Target, a DUF4911 domain-containing protein from Desulfogranum: MKKEVFNATTYTIYLRVRKEKIGWLKFIIEGYDGLATLSTLSVSEGLIKIWTTHSSLAQLFALLNAVAGEVTPFPTPTHVAPLG

Starting design, a 69-residue minibinder: SIEENLRAFREFARRWAELWRENGLPLDEFVLVPPQPSASMSPAEAKRLEKEYEQILEDVIAEVKAEAQ

In silico complex, binder last:
């Protein structure tokens, strides 16, 4: 059976959480098999990156809505260097 | 599905704009990058989807701005 050409498209969002909540958020995200990847950009600042594919977008958005009280927007200025 | 993604994005974008405001960030500087269309979509479908995401963001920003005044 020919599958349609499937190209996973990465969606990425940057946000802050309190540094003591990073592990909690990582555990929640990793608990959903294949949902998204969380990368910690700065532990001391609580900066994280979350990225996923198109097939997981609705689930990721719903999860982010559910944890909205624990996160803060992090706009991505053009000069921000996420690497330590 | 695309329809589910759009609905979920609208709900998230609204919450994100509320968080933006609650954290003291100016709504004139609001930034939320929408998902890119899948590379498997035709150019016409991709353009329509991009417009739908852009319309969602414009609507959400306007709604939250109106409430902040």
């Amino acid at each position: 059976m020919k599958k349609e050409v499937f190209n996973a498209t990465t969606y990425t969002i940057y946000l802050r959480v309190r540094k003591e909540k990073i592990g909690w958020l990582k555990f929640i995200i990793e608990g959903y098999d294949g949902l998204a990847t969380l990368s910690t950009l700065s532990v001391s600042e609580g900066l994280i990156k979350i990225w996923t594919t198109h097939s997981s977008l609705a689930q990721l958005f719903a999860l982010l809505n559910a944890v909205a009280g624990e996160v803060t927007p992090f706009p991505t200025p053009t000069h921000v260097a996420p690497l330590g | 599905s695309i329809e589910e993604n759009l609905r979920a994005f609208r709900e998230f974008a609204r919450r994100w704009a509320e968080l933006w405001r609650e954290n003291g960030l100016p709504l004139d500087e609001f930034v939320l990058v929408p998902p890119q269309p899948s590379a498997s979509m035709s150019p016409a479908e991709a353009k329509r989807l991009e417009k739908e995401y852009e319309q969602i963001l414009e609507d959400v920003i306007a709604e939250v701005k109106a409430e902040a005044q």

The site spans helices, strands and loops of the target. The binder's first helix lies against target Leu57, Ala58, Phe61, Leu64, Ala68 and Pro73, and the following loop runs past target Tyr11. Every structure and outcome here is computed, and none comes from an experiment.

## Mutant 1: position 11

E11K is predicted to be neutral. On the binder's first helix, glutamate and lysine alike only graze target Asn65, which may be why reversing the charge matters so little. The starting sequence remains the working design.

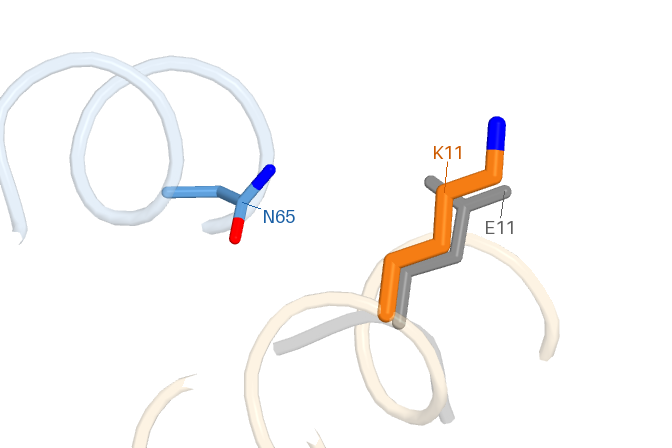
E11K beside target Asn65, with the old side chain gray, the new one orange and target residues blue. Each close-up shows one of several predicted models, with close polar atoms joined by dashes; some don't hold up in repeat predictions, and the text doesn't count them.

## Mutant 2: positions 4, 12, 34 and 38

Combining E4Q, F12S, P34L and S38Q gives a far poorer predicted binder, with no reliable placement on the target. Binder Phe12 had packed against target Ile13, Phe61 and Leu64, while the other three were peripheral. Small, polar serine probably cannot fill that hydrophobic patch, though its effect is not isolated.

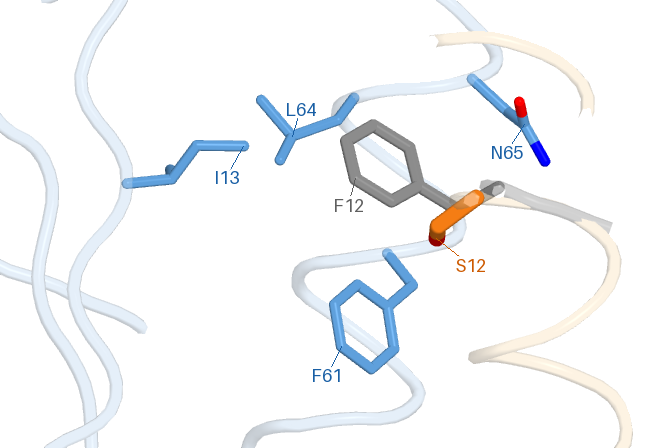
F12S near target Ile13, Phe61, Leu64 and Asn65, with the mutant overlaid on the earlier pose.

## Mutant 3: positions 5, 8, 11 and 34

With N5H, A8R, E11Q and P34T, predicted affinity is much lower, and no convincing complex emerges. Binder Asn5 had hydrogen-bonded to the backbone of target Ala58, and binder Ala8 sat against target Ala58 and Phe61. Bulkier replacements could crowd this close approach between helices.

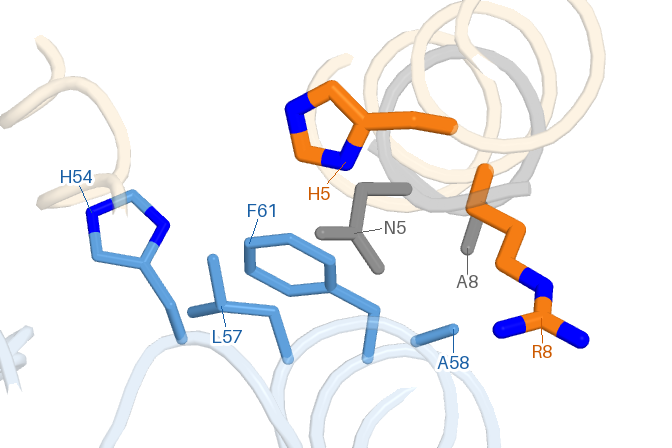
N5H and A8R, overlaid on the earlier pose, with target His54, Leu57, Ala58 and Phe61.

## Mutant 4: positions 2, 11, 31 and 51

The mutant carrying I2E, E11R, V31E and K51R greatly outperforms in silico and becomes the working design. In the binder's loop, Val31 had no stable contact, whereas Glu31 forms a salt bridge with target Arg16. Binder Glu2 and Arg11 merely brush the target, and Arg51 stays clear.

The pose shifts too: binder Trp16 gains target Ala68, Val71 and Thr72, while binder Ala8, Arg15 and Leu19 lose some packing. The salt bridge is a plausible contributor, but the four substitutions share the credit.

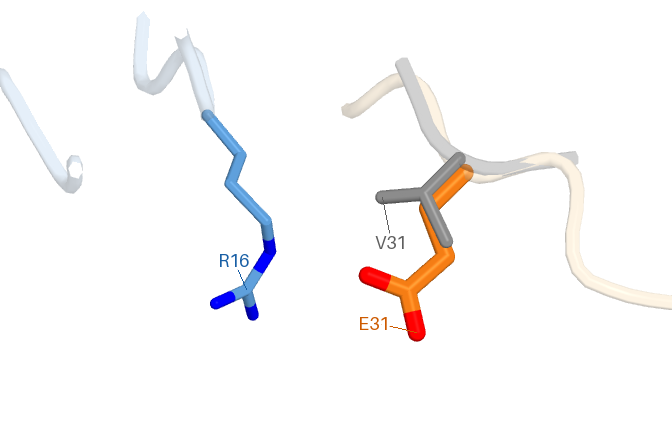
V31E and target Arg16, with the old binder overlaid on the new pose.

## Mutant 5: positions 4, 8, 41 and 45

Together, E4W, A8V, M41W and E45I are expected to hurt badly. Binder Trp4 and Val8 add packing around target Ala58 and Ala62, but the pose moves and binder Asn5 loses its hydrogen bonds to the backbone of target His54 and Ala58. Binder Trp41 gives up methionine's contact with target Thr9, and Ile45 makes none. The new hydrophobic contacts apparently fail to repay these losses.

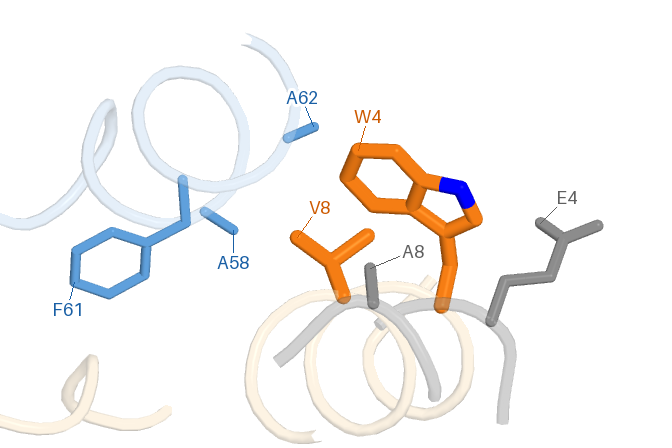
A8V and E4W near target Ala58, Phe61 and Ala62, with the old binder overlaid on the new pose.

## Mutant 6: position 9

F9V is predicted to be strongly deleterious. Binder Phe9 packed on target Phe61, while the shorter valine meets target Tyr11 in a shifted pose. Binder Asn5 again loses its hydrogen bonds to the target backbone. The aromatic pairing seems to hold the helix in position.

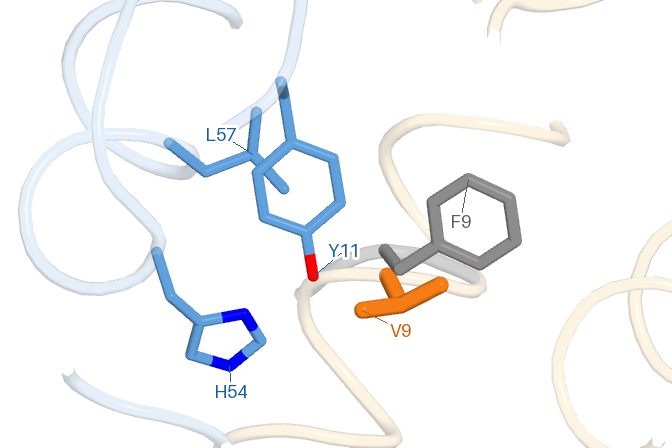
F9V with target Tyr11, His54 and Leu57, the old binder overlaid on the new pose.

## Mutant 7: position 36

Q36R leaves predicted affinity about the same, and the working design keeps glutamine. Arginine drops the packing on target Tyr14, and neighboring binder Pro35 loses contacts. The main-chain hydrogen bond with target Thr12 survives, suggesting that the backbone matters more here than the side chain.

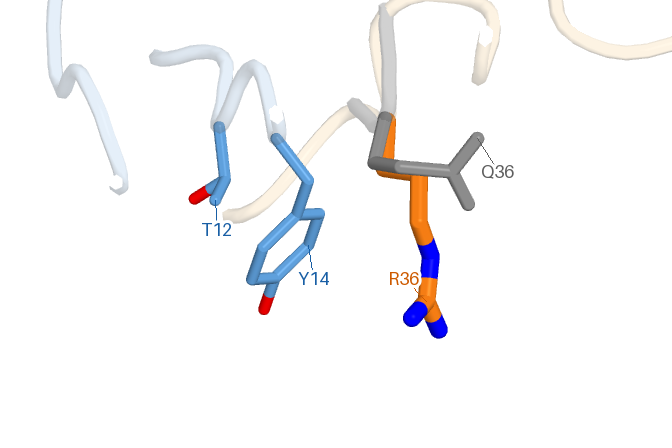
Q36R beside target Thr12 and Tyr14.

## Mutant 8: position 11

R11A makes no real difference in silico and is not kept. Alanine, like arginine, only skims target Asn65. Together with E11K, this suggests that neither length nor charge matters much at this binder position.

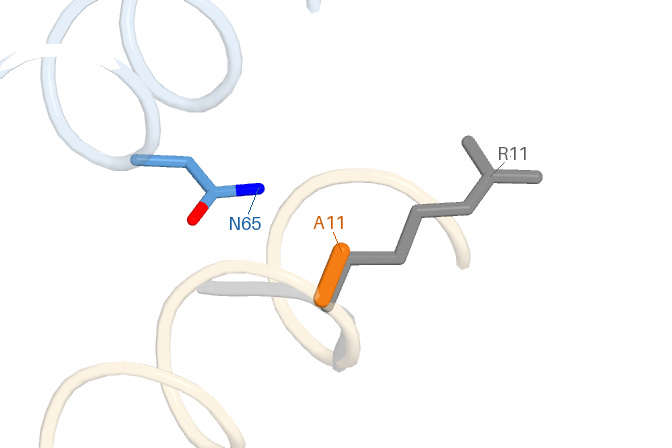
R11A beside target Asn65.

## Mutant 9: position 2

E2W yields a better predicted binder and becomes the working design. Near the start of the binder's first helix, glutamate hardly reached target His54, whereas tryptophan packs on target Phe6. Its broad ring probably helps by covering that aromatic surface. Binder Ala8 also regains target Phe61, although binder Leu25 leaves target Phe74.

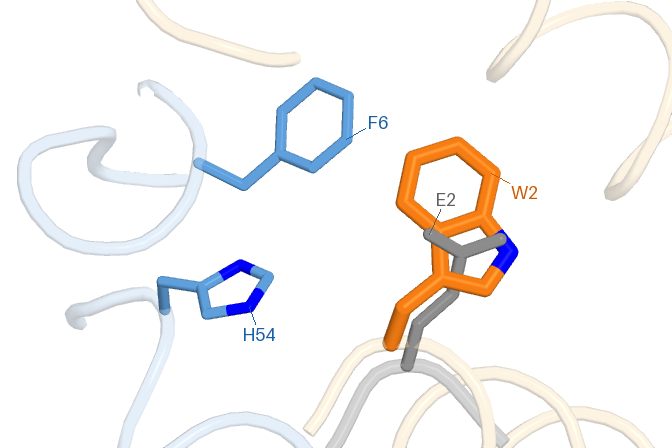
E2W with target Phe6 and His54.

## Mutant 10: positions 2, 5, 9 and 20

The combination W2N, N5K, F9Y and W20A underperforms severely in silico. The pose changes, and none of the new residues holds a lasting contact. Gone are the packing on target Phe6, Phe61 and Pro73 and the hydrogen bonds from binder Asn5. With so much removed at once, no single substitution can be blamed.

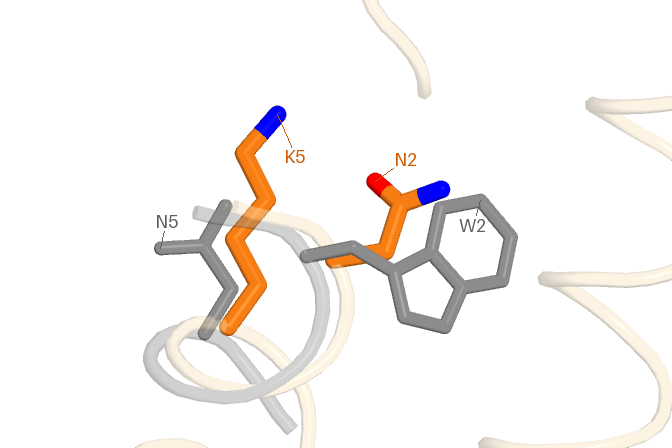
N5K and W2N, with the old binder overlaid on the new pose and no target residue near enough to draw.

## Mutant 11: position 38

Predicted affinity is far lower with S38A. In the binder's loop, Ser38 packed on target Thr10 and hydrogen-bonded to its backbone through both main chain and side chain. Alanine only grazes target Thr9, and the binder's first helix also sheds contacts. The serine hydroxyl likely pins the loop against the target strand.

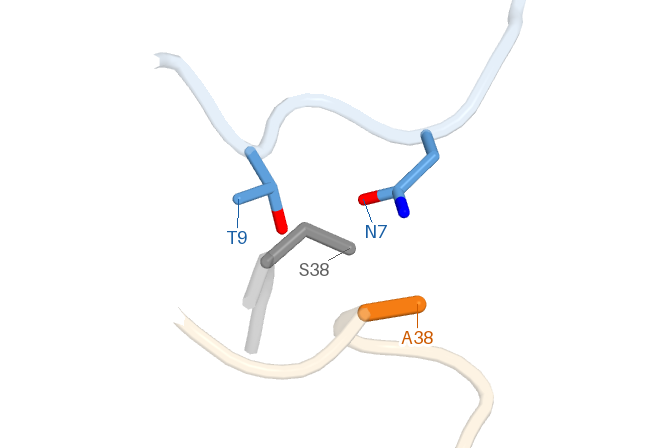
S38A near target Asn7 and Thr9, with the old binder overlaid on the new pose.

## Mutant 12: positions 1, 9, 32 and 45

S1R, F9R, L32H and E45R make a much poorer predicted binder, without a trustworthy pose. Binder Ser1 and Leu32 were marginal, but Phe9 packed on target Phe61 and Glu45 on target Phe6. Placing a charge in the hydrophobic contact at position 9 is one likely cause.

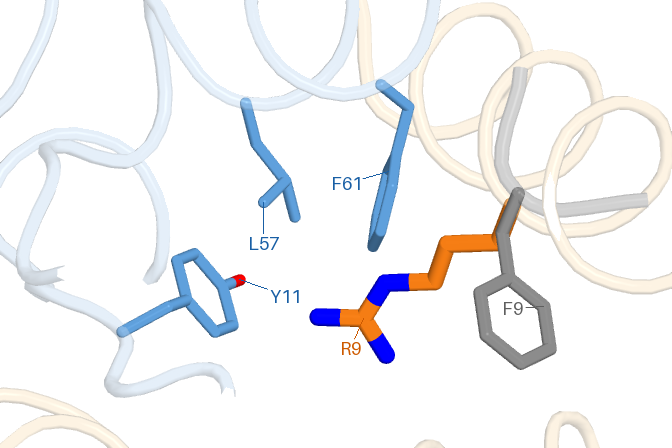
F9R, overlaid on the earlier pose, with target Tyr11, Leu57 and Phe61.

## Mutant 13: position 45

E45K alone is expected to hurt substantially. Glu45, on the binder's second helix, rested against target Phe6, and lysine loses that contact. The pose shifts, costing binder Phe12, Trp16 and Leu19 some packing. Glutamate had no salt bridge to the target, so the contacts do not fully explain the size of the effect.

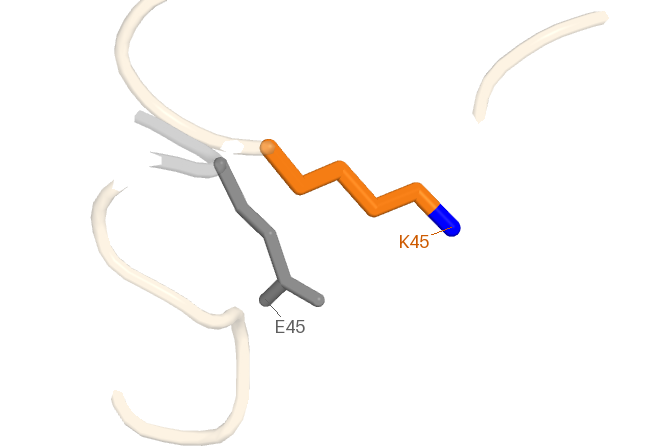
E45K, with the old binder overlaid on the new pose and no target residue close enough to show.

## Mutant 14: position 16

W16M is predicted to be roughly neutral, and tryptophan stays. Binder Trp16 packed on target Leu15, Val17, Ala68, Val71 and Pro73, while methionine reaches only target Thr72. Binder Trp20 and Leu25 pick up target Phe74, which may compensate. A long contact list need not make a residue indispensable.

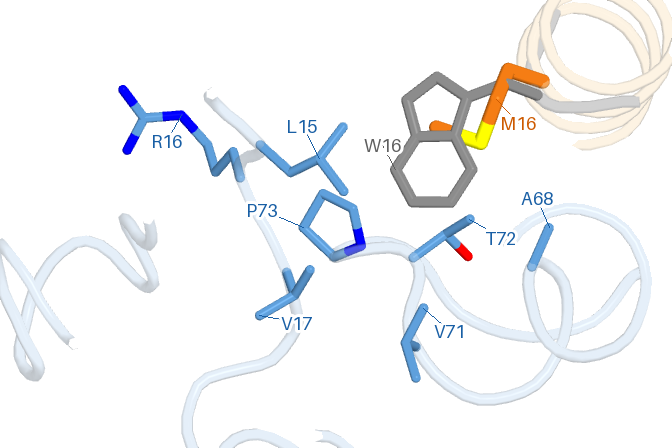
W16M among target Leu15, Arg16, Val17, Ala68, Val71, Thr72 and Pro73.

## Mutant 15: position 4

With E4D, predicted affinity is essentially unchanged, as is the working design. Either acid lies at the fringe of the interface by target Ala58. Binder Ala8 loses target Phe61 while binder Trp16, Leu19 and Trp20 gain target Phe74, perhaps an even trade.

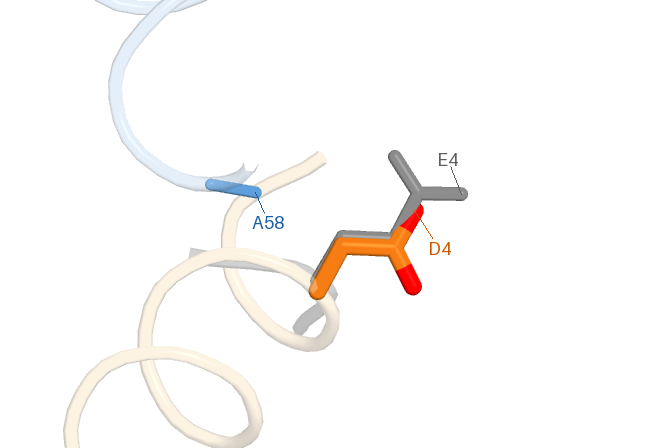
E4D beside target Ala58.

## Mutant 16: positions 4, 12, 40 and 41

E4M, F12H, S40T and M41F together are predicted to be highly deleterious, leaving the binding pose uncertain. Binder Phe12 had nestled among target Leu15, Phe61, Leu64 and Asn65, a largely hydrophobic setting that may not suit polar histidine. Replacing binder Met41, which packed on target Thr9, could also contribute.

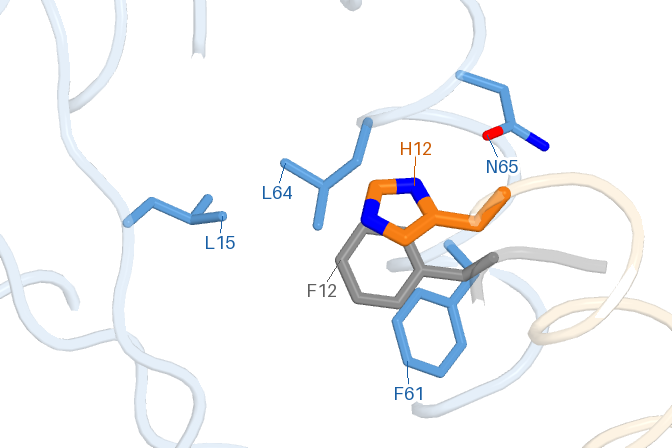
F12H with target Leu15, Phe61, Leu64 and Asn65.

## The final design

The best design overall is mutant 9: SWEENLRAFRRFARRWAELWRENGLPLDEFELVPPQPSASMSPAEAKRLEREYEQILEDVIAEVKAEAQ

It differs from the start by I2W, E11R, V31E and K51R, and is a far better predicted binder with a confidently modelled interface.

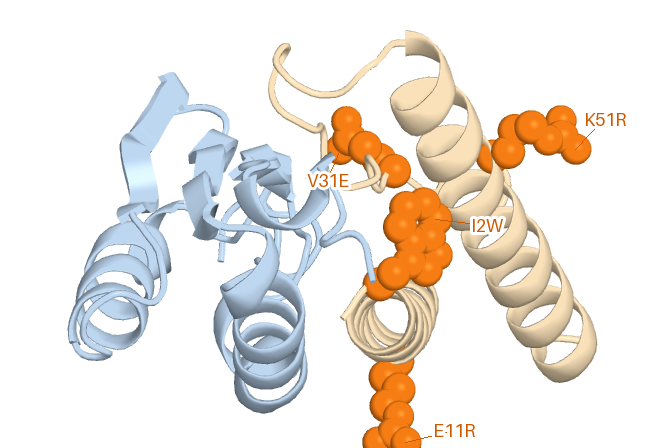
The final complex, with the target pale blue, the binder pale orange and side chains that differ from the start as orange spheres.

## What this target wants

The predictions favor a helix that presents aromatic side chains: binder Trp2 on target Phe6, and binder Phe9 and Phe12 around target Phe61. Nearby, they favor a small residue at binder position 8 and Asn5 hydrogen-bonding to the target backbone. Positions 2 and 9 have support from single substitutions, while the case for 5, 8 and 12 rests on combined mutants.

Beyond that helix, the favored binder residues are Ser38, with its hydroxyl on the backbone of target Thr10, and Glu45 beside target Phe6. An acid at binder position 31 pairs with target Arg16, though its benefit is never isolated. Binder position 11 tolerates varied side chains, while 4, 16 and 36 accept aspartate, methionine and arginine respectively.

The predictions argue against shrinking binder Phe9, removing the Ser38 hydroxyl or putting lysine at 45. More tentatively, they discourage polar residues at 12 and added bulk that displaces Asn5.